The target is the anti-sigma factor antagonist from an Oscillospiraceae bacterium.

Target sequence: MNSDSSVEIVTQGKTVTAYLKGEIDHHNAGALRQRIDEAVTHRQPEILSLDFAGVSFMDSSGIGLVMGRYRLIENTGCQFYITNLSPHAYKVMQLAGLEKIAMLKKRKDERK

Starting binder sequence: SDDEEVLRFRVDILIDFAERGDVEAVDVAMELFEDFIEERLENGGSEELEELRREMIEEVEEVLERRQ

Here is the predicted structure of the unmutated complex.
Amino acid sequence: MNSDSSVEIVTQGKTVTAYLKGEIDHHNAGALRQRIDEAVTHRQPEILSLDFAGVSFMDSSGIGLVMGRYRLIENTGCQFYITNLSPHAYKVMQLAGLEKIAMLKKRKDERK
Amino acid sequence: SDDEEVLRFRVDILIDFAERGDVEAVDVAMELFEDFIEERLENGGSEELEELRREMIEEVEEVLERRQ
């Protein structure tokens, strides 16, 4: 048990949600991408959501993960969400222009 | 300006993707970069914006050549 990252794929109806956990960097992004791509190709969802609640660190590989998944689904009619982003991650993804390719949602505040 | 900060950030991550060989990310990042520039040119582009665009493209091209 020495993985610094993982992804849990949950399918419900026509929605695939990928719960990302741990640190996302260039060492592990490929495995995460493969898991998500397998699920999307198999299920052909109407909604793909990448959830960042469990992400403790990400470099540009997190942005690349989003960009690559967009390329996979862009002509399929699938809606694309990126959820539970920390305020910092949200701003970083906005700067990268990801609002043009996905719906970005911030983590819910903890009451203050 | 805010535009300059956005362009710098997008070029930086594009360069990073190129150095790592993340072809799909480079492709999407290039589209978003060009889309941003086109929108700004339609809203009254400037010589400064064109110069910045040229300089940043040169940076990216140098990185892509090194990765060959």
């Amino acid at each position: 048990m020495n993985s610094d990252s993982s992804v849990e794929i949950v399918t419900q109806g026509k929605t695939v949600t990928a719960y990302l956990k741990g640190e996302i960097d260039h060492h592990n992004a490929g495995a995460l991408r493969q898991r998500i791509d397998e699920a999307v190709t198999h299920r052909q969802p109407e909604i793909l959501s990448l959830d960042f609640a469990g992400v403790s660190f990400m470099d540009s590989s997190g942005i690349g993960l989003v960009m690559g998944r967009y390329r996979l689904i862009e002509n399929t009619g699938c809606q694309f969400y990126i959820t539970n982003l920390s305020p910092h991650a949200y701003k970083v993804m906005q700067l990268a222009g990801l609002e043009k390719i996905a719906m970005l949602k911030k983590r819910k505040d903890e009451r203050k | 300006s805010d535009d300059e900060e956005v362009l710098r950030f997008r070029v930086d991550i594009l360069i990073d993707f190129a150095e790592r060989g993340d072809v799909e990310a480079v492709d999407v990042a290039m589209e978003l970069f060009e889309d941003f520039i086109e929108e700004r040119l339609e809203n009254g582009g400037s010589e400064e914006l064109e110069e910045l665009r040229r300089e940043m493209i040169e940076e990216v091209e140098e990185v892509l050549e090194r990765r060959q």

All structures and outcomes described here are computed predictions, not experimental measurements.

Compared with the starting design, V28F is predicted to be strongly negative for binding. Val28, on the binder's second helix, sits against Met67, Tyr70 and Arg71 of the target. Phenylalanine keeps these partners and also reaches Ile101, while binder Arg20 gains a hydrogen bond to target Ser60. However, binder Phe17 loses target Ile63, and the salt bridges from binder Glu24 and Asp27 to target Arg69 and Arg71 break. The ring may be too bulky to fit without displacing its neighbors.

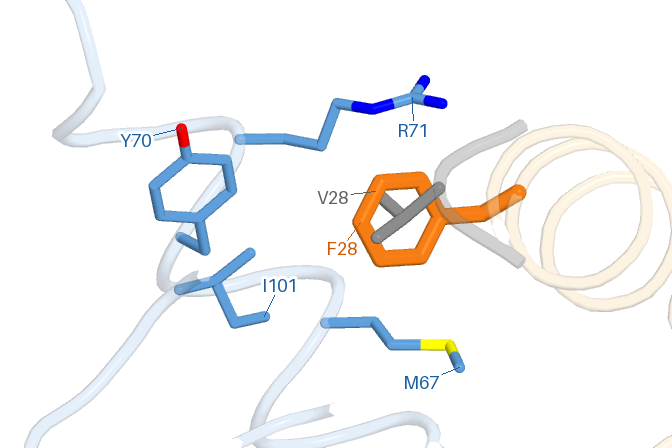
V28F beside target Met67, Tyr70, Arg71 and Ile101, with the old side chain in gray, the new one in orange and target residues in blue. Each close-up shows one of several predicted models, with close polar atoms joined by dashes; the discussion ignores those that don't recur across predictions.

With V60I, modelled binding to the target rises. Binder position 60 lies on the third helix and makes no lasting target contact as either residue. The only interface change is that binder Phe9 loses target Ile63, which does not explain the gain. The extra carbon may improve packing within the binder. This mutant becomes the running best.

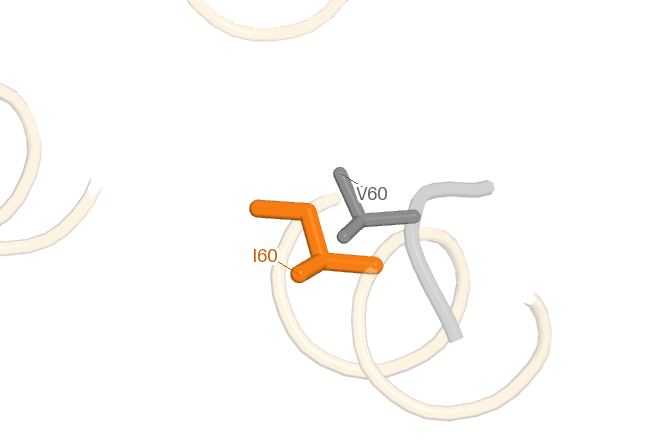
V60I, with no target residue near enough to be drawn.

As for F9L/R20N/A25W/A29M, the binder is predicted to bind far worse, and it has no reliable placement on the target. In the running best, Phe9 rests on target Leu95 and Ala96, Arg20 hydrogen-bonds to His26, Ala25 grazes Gly64 and Met67, and Ala29 lies against Met67. Enlarging both alanines could crowd the interface, but the loss cannot be assigned to any one substitution.

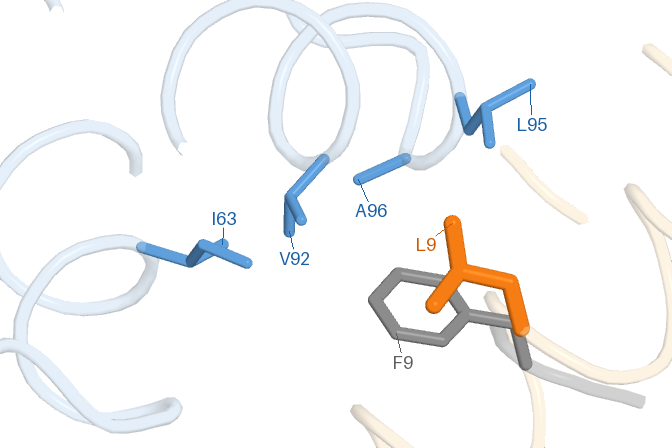
F9L with target Ile63, Val92, Leu95 and Ala96.

The computed outcome of F17R/E24A/V28S/E31L is a large loss of binding, with the binder's position left uncertain. Phe17 ordinarily covers target Ser60, Ile63, Gly64 and Met67, Val28 adjoins Met67, Tyr70 and Arg71, and Glu24 and Glu31 pair with Arg69 and Arg71, respectively. The mutant puts charged or polar groups at the nonpolar contacts and removes the charges from the salt bridges. Any of these changes could contribute.

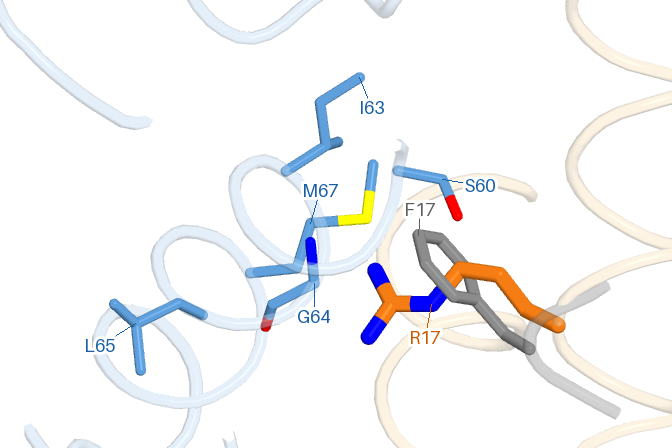
F17R with target Ser60, Ile63, Gly64, Leu65 and Met67, the mutant superimposed on the earlier design's pose.

When D27E is applied, binding is expected to persist essentially unchanged. Aspartate and glutamate at this second-helix position both form a salt bridge with target Arg71, whose long, flexible side chain can presumably meet either acid. The running best still carries only V60I.

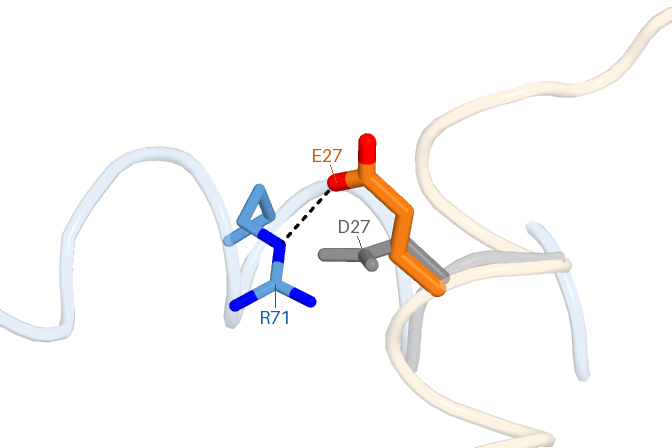
D27E with target Arg71.

Against the running best, F9V/F17V/V28L/L32V is computed to be strongly negative for binding, and no dependable binding arrangement emerges. The original residues span the target's nonpolar surface: Phe9 at Leu95 and Ala96, Phe17 around Ile63 and Gly64, Val28 at Met67 and Tyr70, and Leu32 at Gly97 and Lys100. All the replacements are hydrophobic, so the result suggests that size and shape also matter, although the individual effects are unresolved.

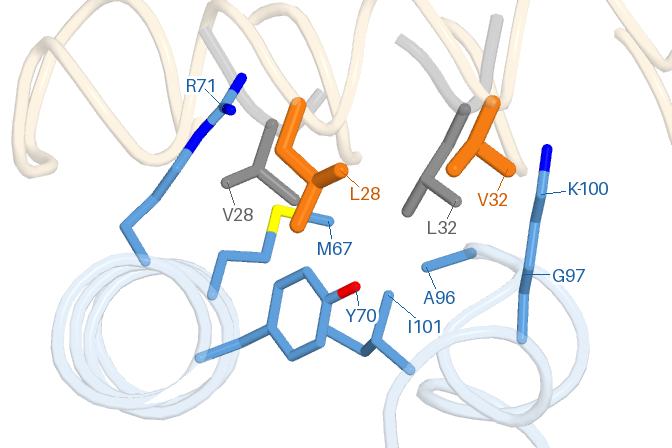
V28L and L32V with target Met67, Tyr70, Arg71, Ala96, Gly97, Lys100 and Ile101.

With A25K, predicted binding drops sharply. Ala25, on the second helix, only brushes target Gly64 and Met67, whereas lysine presses against Gly64. Binder Phe17 loses target Ile63, and binder Glu24 gives up its salt bridge with Arg69 and leans on Arg71 instead. Glycine lets a partner helix approach closely, and a long, charged side chain probably obstructs that approach.

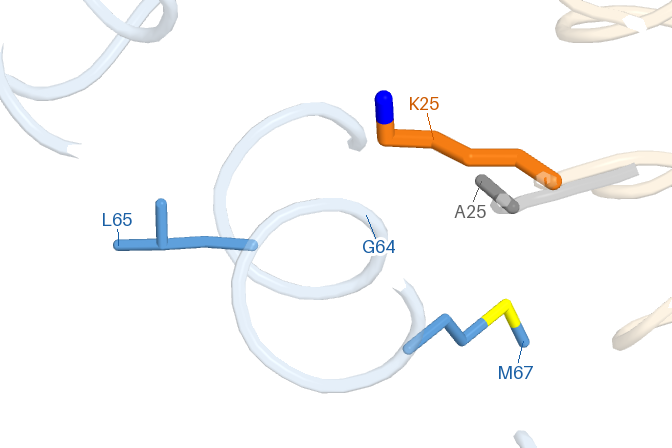
A25K with target Gly64, Leu65 and Met67.

As for L32R, the binder ends up binding far worse in the model. Leu32, on the second helix, touches target Gly97 and Lys100, and arginine retains only Gly97. Leucine can lie along the hydrocarbon portion of a lysine, whereas arginine brings a like charge close to it. Repulsion and the lost nonpolar contact are plausible causes.

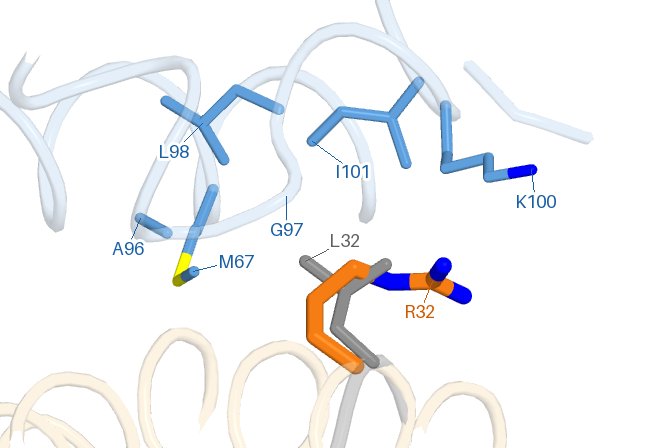
L32R with target Met67, Ala96, Gly97, Leu98, Lys100 and Ile101.

The predicted outcome of R10Y is a large loss of binding. Arg10, on the first helix, hydrogen-bonds to the backbone of target Leu95 and lies against Ala96. Tyrosine keeps the Ala96 contact but bonds to the backbone of Ala96 and Gly97 instead. Binder Ile13 loses Ala96, and binder Arg20 trades its hydrogen bond to His26 for interactions with Asp59 and Ser61. Arginine may suit this site because backbone carbonyls at the end of a helix favor a positively charged donor, and the new bonds evidently do not compensate.

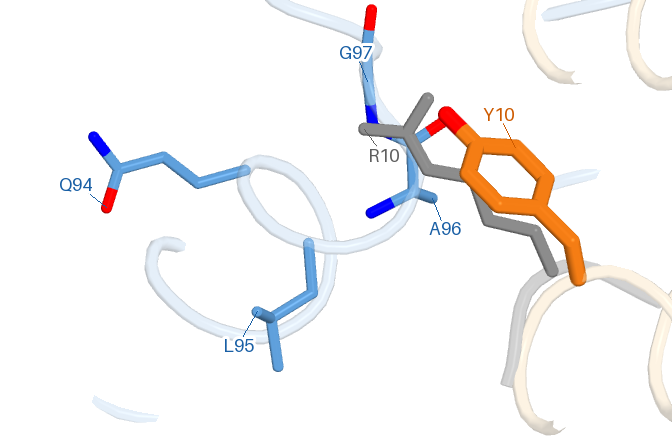
R10Y with target Gln94, Leu95, Ala96 and Gly97.

When L14V is applied, binding is expected to weaken. Neither residue at this first-helix position holds a contact with the target, and the only interface change, a new salt bridge from binder Arg20 to target Asp59, does not account for the decline. Valine is smaller and less favorable in helices than leucine, so it may support the binder's fold less well.

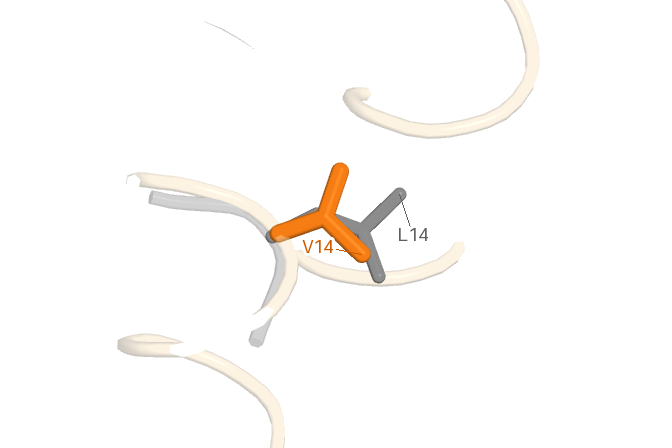
L14V, with no target residue within drawing range.

Relative to the running best, D22E is computed to be flat for binding. Asp22, in the loop between the first two helices, makes only glancing contact with target Arg33 and Gly64. The longer glutamate forms a salt bridge with Arg33, and binder Arg20 adds a hydrogen bond to Ser61. Such polar contacts may gain little over contact with water, and the substitution is not retained.

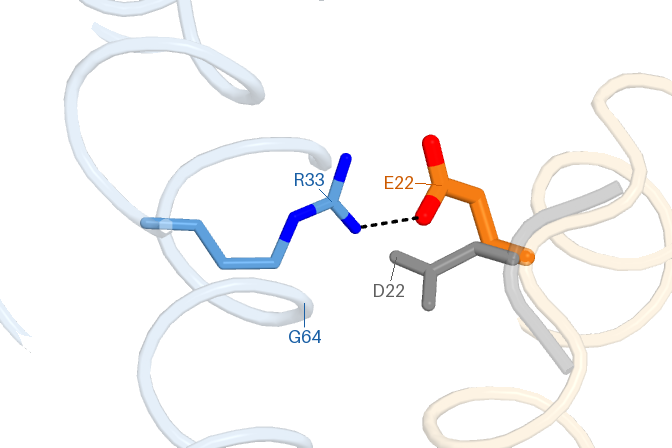
D22E with target Arg33 and Gly64.

With F9I/I13L/D22H/A29K, modelled binding falls steeply and the binder finds no well-defined position. In the running best, Phe9 and Ile13 together cover target Ile63, Leu95 and Ala96, Asp22 lies near Arg33, and Ala29 meets Met67. A lysine facing methionine is a likely liability, but the mutant also reshapes the first helix's contact surface and removes a loop charge, so the cause remains open.

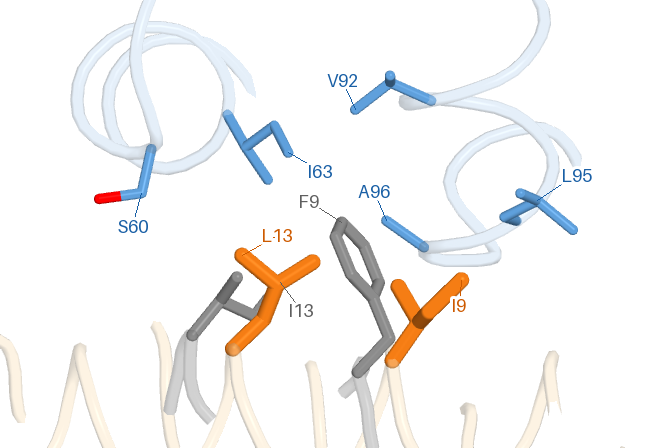
I13L and F9I with target Ser60, Ile63, Val92, Leu95 and Ala96.

As for R20H/D27E/E38R/E65R, the binder is predicted to bind better. His20, at the end of the first helix, stays against target His26 without the hydrogen bond that arginine made, and binder Asp16 now hydrogen-bonds to His26. Glu27 preserves the salt bridge with target Arg71, while binder Glu24 shifts from its Arg69 salt bridge to rest against Arg71.

Binder positions 38 and 65, on the second and third helices, have no persistent target contact before or after, although the arginines reduce the binder's considerable negative charge. D27E was neutral alone, which points toward the other substitutions or their combination without singling one out. All four join V60I in the new running best.

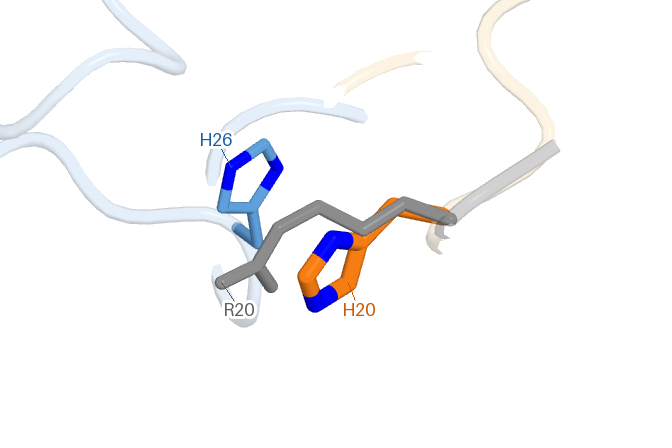
R20H with target His26.

The computed outcome of A18I is no real change in binding. Position 18, late in the first helix, does not engage the target as either residue. Binder Ala25 gains a contact with target Met67, but with no evident benefit, and Ala18 is kept.

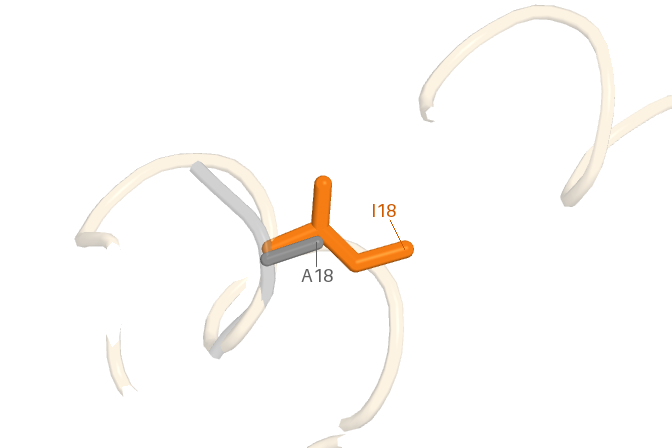
A18I, with no target residue close enough to appear.

When V23T is applied, predicted binding stays about the same. Position 23, at the start of the second helix, forms no stable target contact in either version. Threonine has nearly the shape of valine, and its hydroxyl appears to be tolerated here. The running best is unchanged.

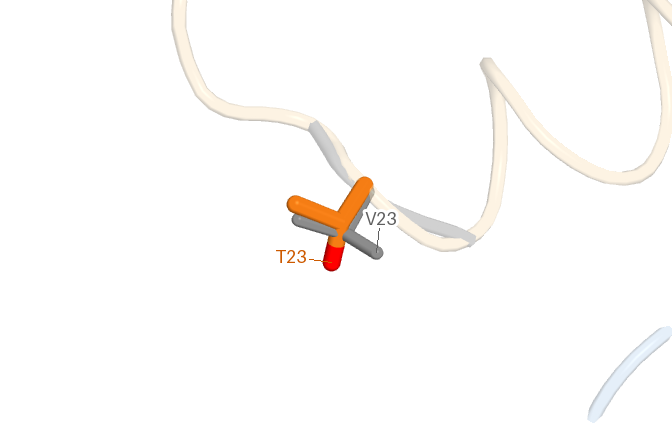
V23T, with no target residue in range to be shown.

Compared with the running best, S46A is computed to be neutral for binding. Ser46 lies in the loop between the second and third helices, and neither it nor alanine has a sustained target contact. Its hydroxyl seems unimportant to the interface, and the substitution is not carried forward.

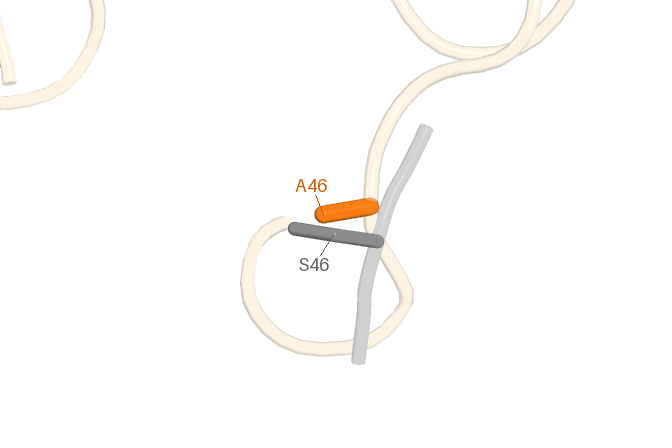
S46A, with no target residue near enough for display.

With R10T/D22W/V28D/E39D, modelled binding drops heavily, and the binder cannot be placed with confidence. The substitutions remove the arginine that bonds to the target's Leu95 backbone, put a bulky ring near Arg33, replace the valine against Met67 and Tyr70 with an acid, and shorten the glutamate that pairs with Lys100. The single mutants show that positions 10 and 28 are sensitive, but their share in this loss is unknown.

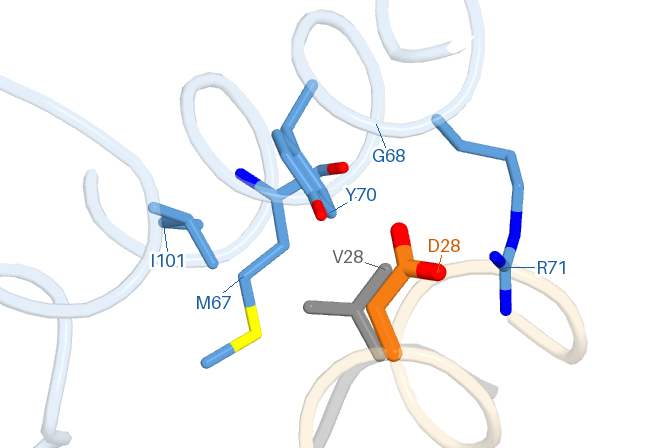
V28D with target Met67, Gly68, Tyr70, Arg71 and Ile101, the mutant overlaid on the earlier design's pose.

As for S1P, the binder is expected to bind about as well as before. The N-terminal serine has no regular target contact, whereas proline touches target Leu95. A contact made by a presumably mobile chain end may be worth little, and Ser1 is retained.

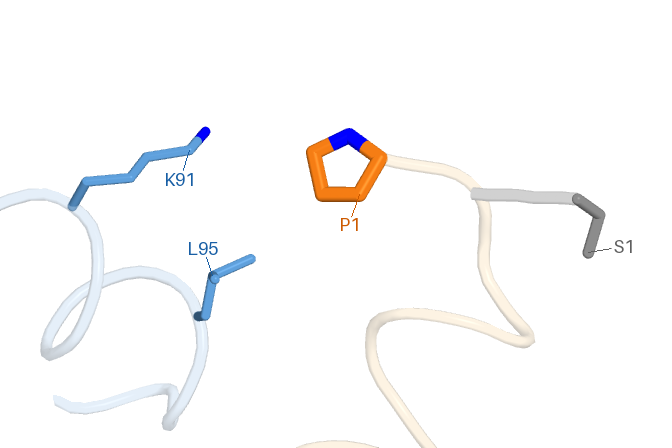
S1P with target Lys91 and Leu95, the previous binder superimposed on the new pose.

The best design overall is R20H/D27E/E38R/V60I/E65R. It is predicted to bind better than the starting design, and its interface is modelled with confidence.

Final binder sequence: SDDEEVLRFRVDILIDFAEHGDVEAVEVAMELFEDFIRERLENGGSEELEELRREMIEEIEEVLRRRQ

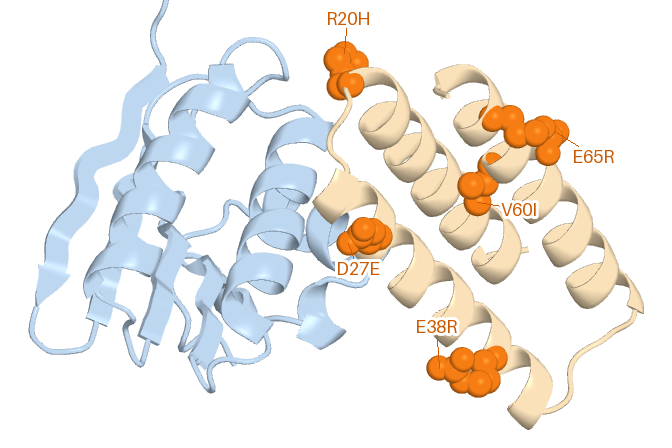
The whole final complex, with the target in pale blue, the binder in pale orange and side chains that differ from the start as orange spheres.

For this target, the predictions favor a closely fitted nonpolar surface across the binder's first two helices. On the first, Val6, Phe9 and Ile13 cover the target patch formed by Ile63, Leu95 and Ala96, and Phe17 lies over Ser60, Ile63, Gly64 and Met67. The phenylalanines and Ile13 were changed only in combinations, so their individual requirements are inferred. On the second helix, the predictions favor a small residue at 25 opposite target Gly64, a compact hydrophobe at 28 against Met67 and Tyr70, and leucine at 32 beside Lys100. Ala29, facing Met67, probably also needs to stay small.

Around this core, the favored polar residues are Arg10 at the target's Leu95 backbone, Asp16 and His20 at His26, acids at 27 and 31 for Arg71, and Glu39 for Lys100. Either acid serves at 27. Away from the interface, leucine is preferred to valine at binder position 14 and isoleucine to valine at 60, possibly through effects on the fold.

The predictions disfavor an aromatic ring at 10 or 28, a long basic side chain at 25 or 32, and simultaneous changes to several core contacts. Extra contacts at the edge, as at positions 1 and 22, bring no clear predicted gain when the core is already in place.